# Editing an antibody Fv against a Mesotoga acyl dehydratase

A loop phenylalanine, close to a pair of acidic helix residues, marks one end of the site examined here on an acyl dehydratase from Mesotoga. From there the site runs across charged and hydrophobic strand residues to an asparagine-bearing loop.

Target sequence: MKFEDFFVGQSFSTRRKITAEMVDSFANLTGDRNPVHTDEEFARKSRFGRRIAHGMLSVGIISAILGNEFPGPGSIYMKQEVRFLKPIFLEEEVLITIEILEIKVEKKRLSVRTTVEKNNGEMAVDGEALLLFEGE

Starting antibody Fv: VH: QVQLQQSGPELVKPGASVKMSCKASGYTFTGYLIGWVKQRTGQGLEWIGEIFPGKGIAYYNEKFKDKATLTADKSSNTAYMQLSSLTSEDSAVYFCARKERALGYAMGYWGQGTTVTVSS VL: DIELTQSPASLSASVGETVTITCRASGNVFTHLAWYQQKQGKSPQLLVYKASNLADGVPSRFSGSGSGTQYSLKINSLQPEDFGSYYCQHLVTFPQYTFGGGTKLEIK

Predicted starting complex, target first:
């Protein structure tokens, strides 16, 4: 993609399954072993009733999509605001959507909405990223 | 009042090309995606692709990427679709429609359709 | 690619009846599903967007529901103007926005 090709309202969506392996790997990698993520019995007794994914795992997946798919290679992450609205359960499939909100041509920057939806359409994650685009 | 006015019927020969138009009025043409849909007689609806007239950027269903070419003319508020290498399979009604970002990109306003008939 | 299977393919009903048309997706469409009505010889018209939201001007006797892979359009108290064809469409997997095969609703 060339910077000149982007437009406000342009969007990209992709499906991802949030697996137990991903959650366990994220806990090991980051040291975030909060038992709501890592301990079946603790999570069962919690307000969630099941183990849940780290909210920040979702942001990591968003980062990968921004860099690999849309806007794609050349994207440089400058800022991310995020709200965690609903839990994502292990083995749940989610829809991740990136939508261009604003284009700053002078500085080659994109503001994008970053969302994660559950299968019933509920918003689990809603956020906004600012990117510098140094692609073609 | 949003309107999409499509060009009239086309009778064309196999192997030829045809270019049809979709003239927009009642809104800012360059601000909305225009989708294109095929419907063969007695058949369902089939997604062809879409164009953003503000940038002239088109996206295609893989099935149609070598068949259809989408363009737009900002000065006349008109989107175009060209079909190439026509066969009897291309005989259909072709619709343009404005996609509604606020409605999850569903198509809220439709043209009346252009009938293309490919005959030998 | 996500395929949409509508059922029934055709349906006969009387004015005043309530009918339900279903749309099954081969993969999750996350409520990104629209319903269109097409009367014979006319353009399609949007009825429902995002699975359950009525488009402007659509009578409240229409309702959409569903999530995941299973979606429905319900028409309460059929009116003469409701007879025609109905199509679902998903808006999830860019750029392959597939339609269902359609349901023809005929007067009994």
């Amino acid at each position: 993609m060339k910077f000149e090709d982007f437009f406000v309202g342009q969007s990209f969506s992709t499906r991802r399954k949030i697996t137990a392996e991903m959650v366990d790997s994220f806990a090991n990698l980051t040291g975030d072993r909060n038992p709501v993520h890592t301990d079946e019995e603790f999570a069962r007794k919690s307000r969630f009733g099941r183990r849940i994914a780290h909210g920040m795992l979702s942001v990591g997946i968003i980062s990968a999509i921004l860099g690999n798919e849309f806007p794609g290679p050349g994207s440089i992450y400058m800022k991310q605001e995020v709200r965690f609205l609903k839990p994502i359960f292990l083995e749940e499939e989610v829809l991740i959507t990136i939508e261009i909100l604003e284009i700053k041509v002078e500085k080659k920057r994109l503001s994008v909405r970053t969302t994660v939806e559950k299968n019933n359409g509920e918003m689990a994650v809603d956020g906004e990223a600012l990117l510098l685009f140094e692609g073609e | 009042q949003v309107q999409l006015q499509q060009s009239g019927p086309e009778l064309v020969k196999p192997g030829a090309s045809v270019k049809m138009s979709c003239k927009a009025s009642g809104y800012t043409f360059t601000g909305y995606l225009i989708g294109w849909v095929k419907q063969r007689t007695g058949q369902g609806l089939e997604w062809i692709g879409e164009i953003f007239p503000g940038k002239g950027i088109a996206y295609y269903n893989e099935k149609f990427k070598d068949k259809a070419t989408l363009t737009a003319d900002k000065s006349s508020n008109t989107a175009y679709m060209q079909l190439s290498s026509l066969t009897s399979e291309d005989s259909a009604v072709y619709f343009c429609a404005r996609k509604e970002r606020a409605l999850g990109y569903a198509m809220g306003y439709w043209g009346q359709g252009t009938t293309v008939t490919v005959s030998s | 690619d996500i395929e949409l299977t509508q059922s029934p393919a055709s349906l006969s009903a009387s004015v005043g009846e309530t009918v339900t048309i279903t749309c099954r997706a081969s993969g999750n469409v996350f409520t990104h599903l629209a319903w269109y009505q097409q009367k014979q010889g006319k353009s399609p018209q949007l009825l429902v967007y995002k699975a359950s939201n009525l488009a402007d001007g659509v009578p409240s006797r229409f309702s959409g529901s569903g999530s995941g892979t299973q979606y429905s359009l319900k028409i309460n108290s059929l009116q003469p103007e409701d007879f025609g064809s109905y199509y679902c469409q998903h808006l999830v997997t860019f750029p392959q926005y597939t339609f269902g095969g359609g349901t023809k609703l005929e007067i009994k």

All structures and binding effects described here, however plausible, are computed and have not been measured. Binder residues carry the prefix H: (heavy chain) or L: (light chain), and target residues carry none. Numbering is sequential along each chain and follows no antibody scheme. Each design is made from the incumbent, the best design so far.

## 1. H:F52V, H:K55W and H:Y105K

In CDR-H2, H:F52 and H:K55 both rest against F7, while H:Y105 in CDR-H3 hydrogen-bonds to E99 and the G9 backbone. With H:F52V, H:K55W and H:Y105K, the binder may well bind far less avidly, according to the prediction.

No reliable pose emerges, and the starting design remains the incumbent. Shrinking one neighbour of F7 while enlarging another could spoil the fit, but the edits cannot be judged separately here.

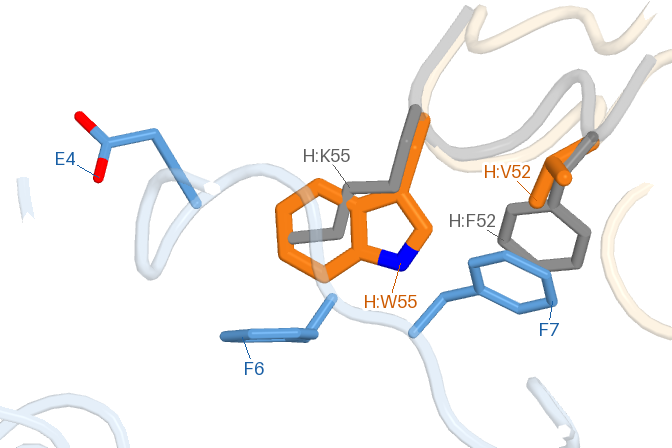
H:K55W and H:F52V near E4, F6 and F7, with old side chains in gray, new ones in orange and target residues in blue. Each close-up shows one of several predicted models, with close polar atoms joined by dashes; only those that persist from model to model count as bonds in the text.

## 2. H:I57V and H:A58T

Further along CDR-H2, H:I57 lies against the helix residue D5, and H:A58 has no lasting contact with the target. Set against the incumbent, the H:I57V and H:A58T variant shows superior predicted binding, and both edits are carried forward.

H:V57 touches F7 as well as D5, while H:T58 stays off the target. H:K55 trades its packing on F7 for a hydrogen bond to the F6 backbone, and L:F94 meets F12. The smaller valine may let the loop settle better, although the threonine could contribute indirectly.

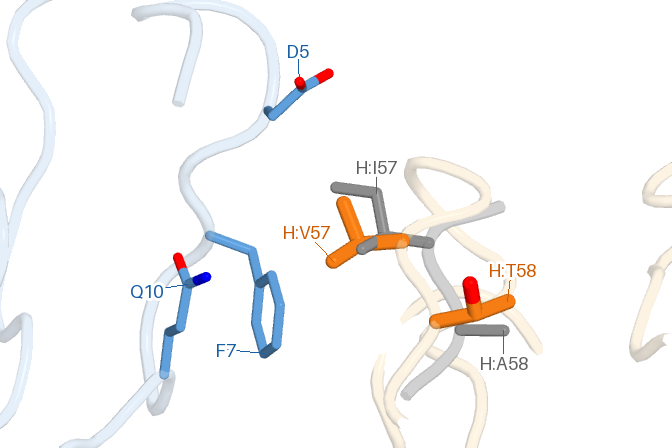
H:I57V and H:A58T, shown with D5, F7 and Q10.

## 3. H:Y105K

Made alone, H:Y105K removes the tyrosine that hydrogen-bonds to E99 and the G9 backbone. Versus the incumbent, this variant is predicted to be the stronger binder, and it takes over.

H:K105 only grazes S11, and the contacts of H:V57 with F7 and L:F94 with F12 disappear, so contacts do not explain the gain. A positive charge near acidic E99 may help. The loss in design 1 now seems more likely to stem from its CDR-H2 edits.

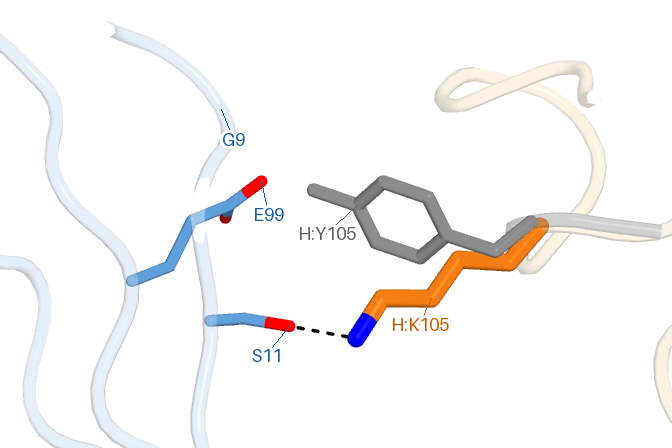
H:Y105K, shown with G9, S11 and E99.

## 4. L:G27S and L:T31P

In CDR-L1, L:G27 brushes R15, and L:T31 sits against the loop residues N120 and G121. Where L:G27S and L:T31P are made, computed affinity slips, and neither edit is kept.

L:S27 hydrogen-bonds to R15, L:P31 retains the threonine's partners, and H:V57 regains F7, but framework residue L:S67 loses N120. Proline restricts the backbone and lacks an amide hydrogen, which may cost this loop more than the new bond returns.

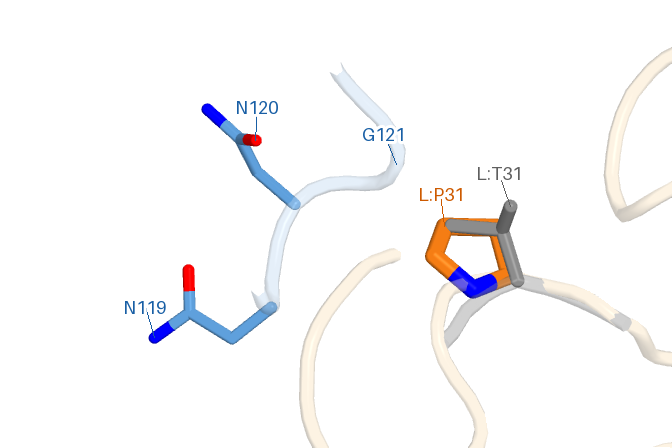
L:T31P beside N119, N120 and G121.

## 5. L:T93M

L:T93 in CDR-L3 makes only glancing contact with R15. When L:T93M is introduced into the incumbent, modelled binding is left essentially unchanged, and the edit is not adopted.

Methionine also just skims R15, so its extra length apparently finds no useful surface to cover.

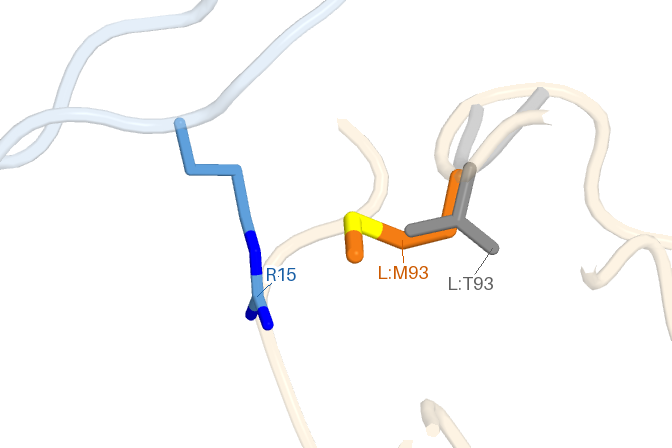
L:T93M beside R15.

## 6. H:K55E and L:F30L

In the incumbent, H:K55 hydrogen-bonds to the backbones of E4 and F6, and L:F30 nestles among R15, E93, V94, L95, K118 and N119. With H:K55E and L:F30L, the binder is expected to bind far less avidly, and the incumbent stands.

The variant cannot be placed on the target with confidence. Glutamate cannot donate hydrogen bonds to backbone carbonyls and brings negative charge toward E4 and D5, while leucine lacks the broad face of a ring. Either edit could be responsible.

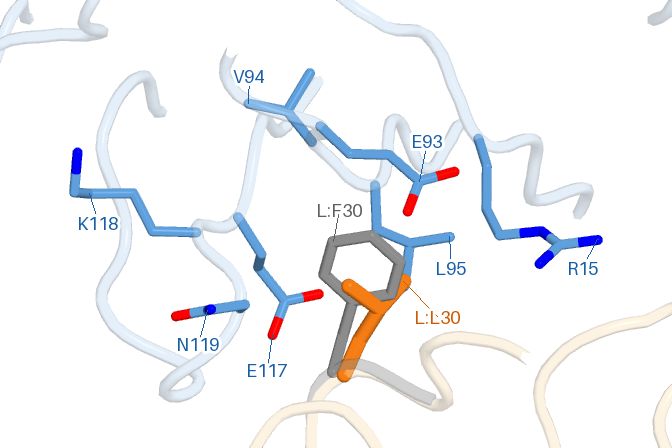
L:F30L laid onto the earlier design's pose, with R15, E93, V94, L95, E117, K118 and N119.

## 7. H:G108A

H:G108A adds a methyl group at a CDR-H3 position that has no persistent target contact. Set against the incumbent, the variant is indistinguishable in predicted binding, so glycine stays.

Alanine does not engage the target either, and the loop seems to accommodate it without benefit.

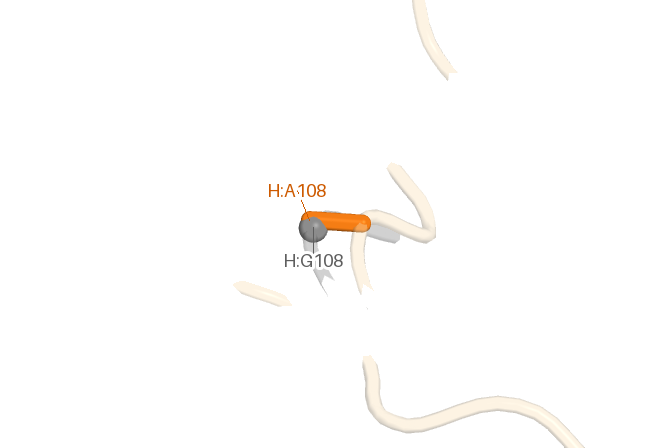
H:G108A, with no target residue near enough to be drawn.

## 8. H:F52E and H:R101F

H:F52 leans on F7, while H:R101 in CDR-H3 covers G9 and forms a salt bridge with E99. Versus the incumbent, the H:F52E and H:R101F variant is predicted to be much the weaker binder and is dropped.

H:E52 still touches F7 and H:F101 still covers G9, but the salt bridge is gone, as is the bond from H:K55 to E4. H:V57 and H:Y59 gain contact with F7. The lost charge pair and a carboxylate set against a hydrophobic ring are both plausible causes.

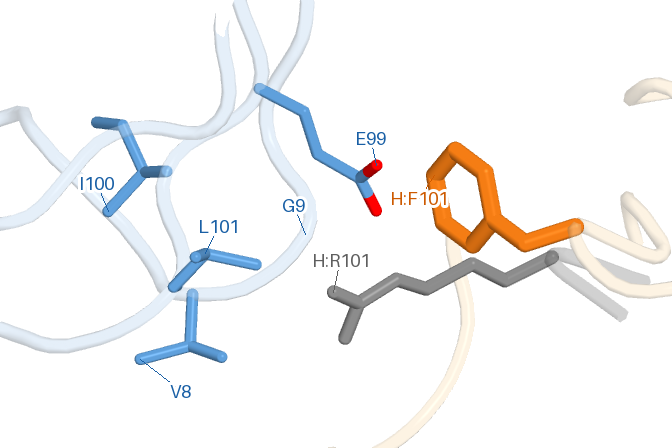
H:R101F, shown with V8, G9, E99, I100 and L101.

## 9. L:F30D

L:F30D removes the ring that contacts R15, the E93 to L95 strand segment, K118 and N119. Where this edit is made, predicted affinity falls steeply, and phenylalanine is retained.

No dependable pose is found, and this time the loss traces to a single position. Aspartate is probably too short and polar to cover V94 and L95, and nearby E93 and E117 may repel it.

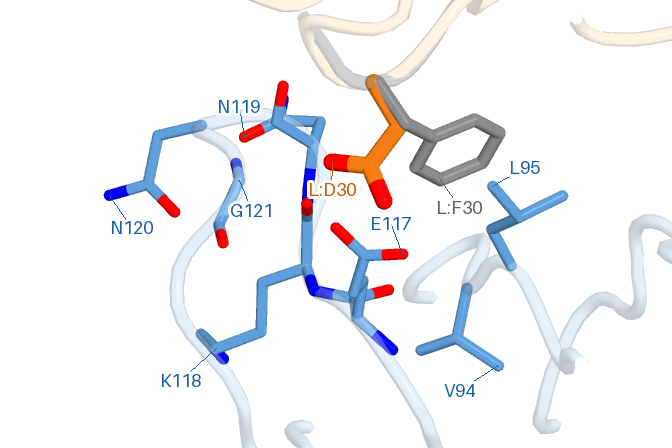
L:F30D laid onto the earlier design's pose, with V94, L95 and E117 through G121.

## 10. H:Y59F, H:G104Y and L:L33V

H:Y59 in CDR-H2 hydrogen-bonds to Q10, whereas H:G104 in CDR-H3 and L:L33 in CDR-L1 have no regular partner on the target. When H:Y59F, H:G104Y and L:L33V are introduced, predicted binding is improved, and this design becomes the incumbent.

Lacking the hydroxyl, H:F59 gives up Q10 and joins H:F52 against F7. H:Y104 and L:V33 form no stable target contacts. Better hydrophobic enclosure of F7 is a reasonable explanation, but the other two edits may help by shaping their loops.

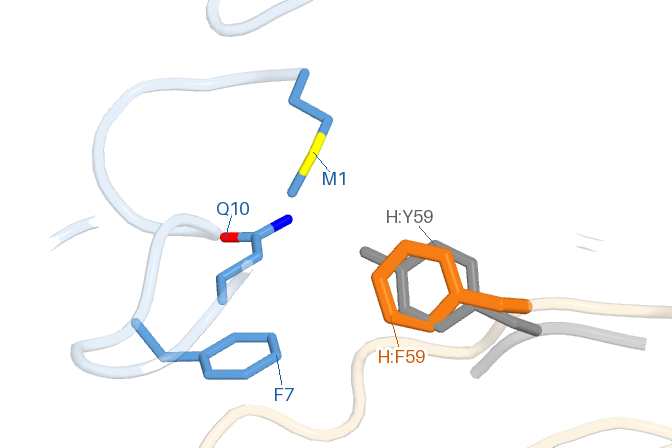
H:Y59F, shown with M1, F7 and Q10.

## 11. H:R101I and L:T31Q

H:R101 lies over G9 and pairs with E99, and L:T31 contacts N120 and G121. With H:R101I and L:T31Q, the modelled binder may well bind less avidly, so both edits are set aside.

H:I101 keeps the G9 contact without the salt bridge. L:Q31 hydrogen-bonds to the N120 backbone and L:N28 to N119, while L:S67 loses N120. As in design 8, a hydrophobic residue seems unable to replace the charge pair, although neither design isolates that effect.

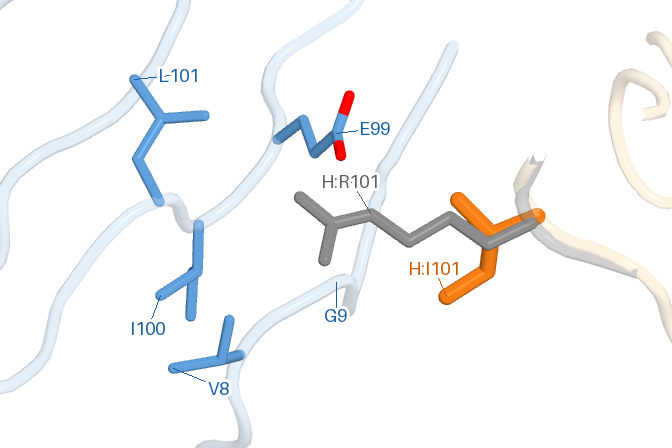
H:R101I, shown with V8, G9, E99, I100 and L101.

## 12. H:F59Y, L:N28S and L:F30L

H:F59 contacts F7, L:N28 rests on N119, and L:F30 occupies the patch around V94 and L95. Set against the incumbent, the variant with H:F59Y, L:N28S and L:F30L is far inferior in computed binding and is discarded.

Its placement on the target is uncertain. Earlier incumbents held a pose with H:Y59, so the reversion alone is an unlikely cause. Suspicion falls on L:F30L, shared with design 6, though L:N28S may contribute.

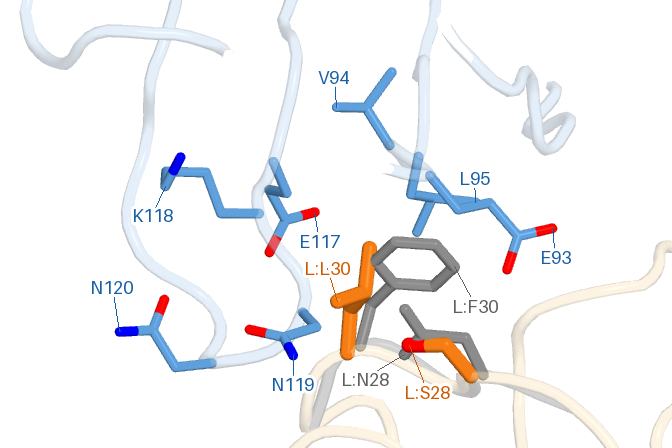
L:F30L and L:N28S laid onto the earlier design's pose, with E93 through L95 and E117 through N120.

## 13. H:F52W, L:G27E and L:F30W

H:F52W enlarges the ring against F7, L:F30W enlarges the ring against V94 and L95, and L:G27E replaces a glycine that scarcely reaches R15. Versus the incumbent, this variant is expected to be a far weaker binder, and it is not kept.

L:E27 forms a salt bridge with R15. L:W30 covers much the same patch, reaches E117 and hydrogen-bonds to the K118 backbone, while L:N28 bonds to the N119 backbone. H:W52 still meets F7, but H:K55 loses its bonds to E4 and F6, and H:V57 leaves D5. The bulkier rings may displace CDR-H2, outweighing the added light-chain contacts.

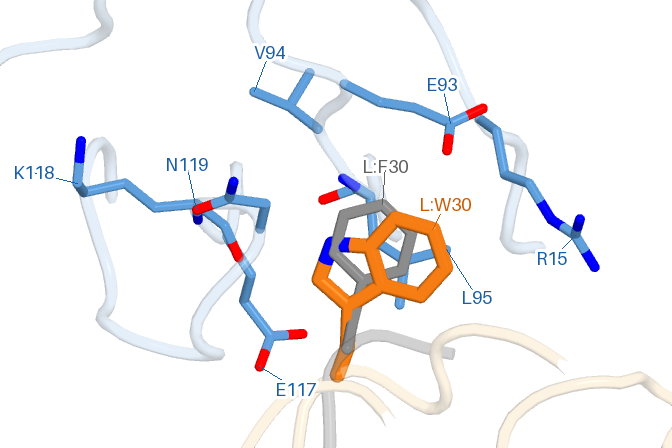
L:F30W among R15, E93, V94, L95, E117, K118 and N119.

## 14. L:F30L and L:T93S

L:F30 spans the surface from R15 across L95 to N119, and L:T93 lightly touches R15. Where L:F30L and L:T93S are made, predicted affinity drops sharply, and the incumbent is unchanged.

Again no trustworthy pose results. Because L:T93 is peripheral and tolerates methionine, leucine is the likelier cause. Every design containing L:F30L lacks a reliable pose, which suggests that hydrophobicity alone is not enough there.

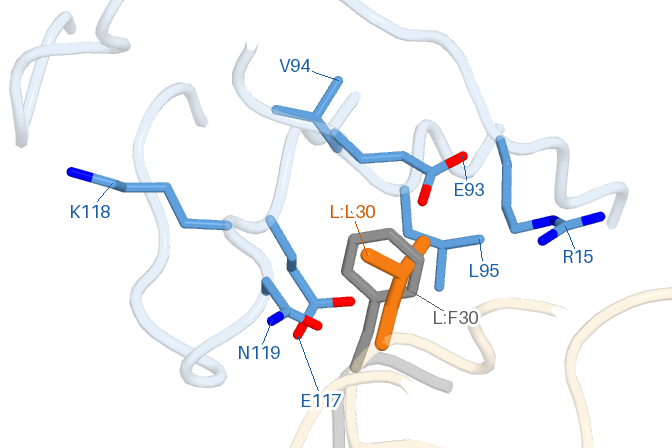
L:F30L, shown with R15, E93, V94, L95, E117, K118 and N119.

## The final design

Design 10 is the best overall, carrying H:I57V, H:A58T, H:Y59F, H:G104Y, H:Y105K and L:L33V. It is predicted to bind far better than the starting Fv, and its interface is modelled with confidence.

Final sequence: VH: QVQLQQSGPELVKPGASVKMSCKASGYTFTGYLIGWVKQRTGQGLEWIGEIFPGKGVTFYNEKFKDKATLTADKSSNTAYMQLSSLTSEDSAVYFCARKERALYKAMGYWGQGTTVTVSS VL: DIELTQSPASLSASVGETVTITCRASGNVFTHVAWYQQKQGKSPQLLVYKASNLADGVPSRFSGSGSGTQYSLKINSLQPEDFGSYYCQHLVTFPQYTFGGGTKLEIK

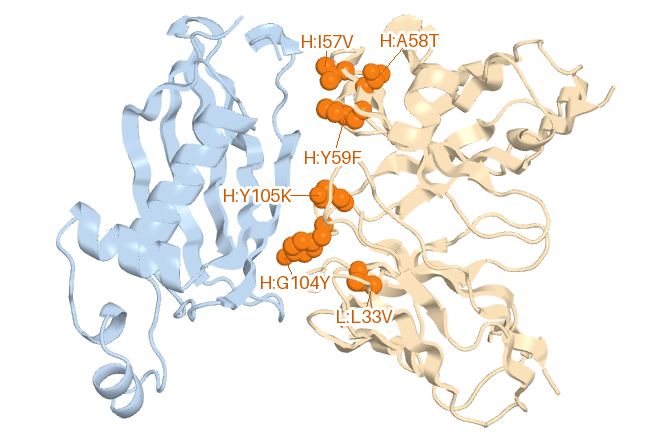
The whole final complex, with the target in pale blue, the binder in pale orange and side chains that differ from the start as orange spheres.

## What this target wants from a binder

On the light chain, the predictions favor a phenyl ring at L:F30, seated among R15, E93, V94, L95, K118 and N119. Around it, L:H32 contacts L95 and hydrogen-bonds to E117, L:K50 pairs with E117, and L:I2 and L:V92 flank R15. L:N28, L:T31, L:S67 and the L:G68 backbone hold the N119 to G121 loop. Most of these supporting positions are untested by edits.

On the heavy chain, the predictions favor phenylalanines against F7 (H:F52 and H:F59) and a compact side chain beside D5 (H:V57). They also favor positive residues: H:K55 donating hydrogen bonds to the E4 and F6 backbones, H:R101 pairing with E99, and H:K105, which is preferred to tyrosine despite making little contact.

The clearest edit to avoid is L:F30D, followed by L:F30L. Evidence from combined edits also argues against tryptophans in place of L:F30 and H:F52, small or acidic replacements for H:F52, loss of the positive charge at H:K55 or H:R101, and proline in place of L:T31. Extra polar contacts from CDR-L1 bring no net predicted gain in designs that also give up existing contacts.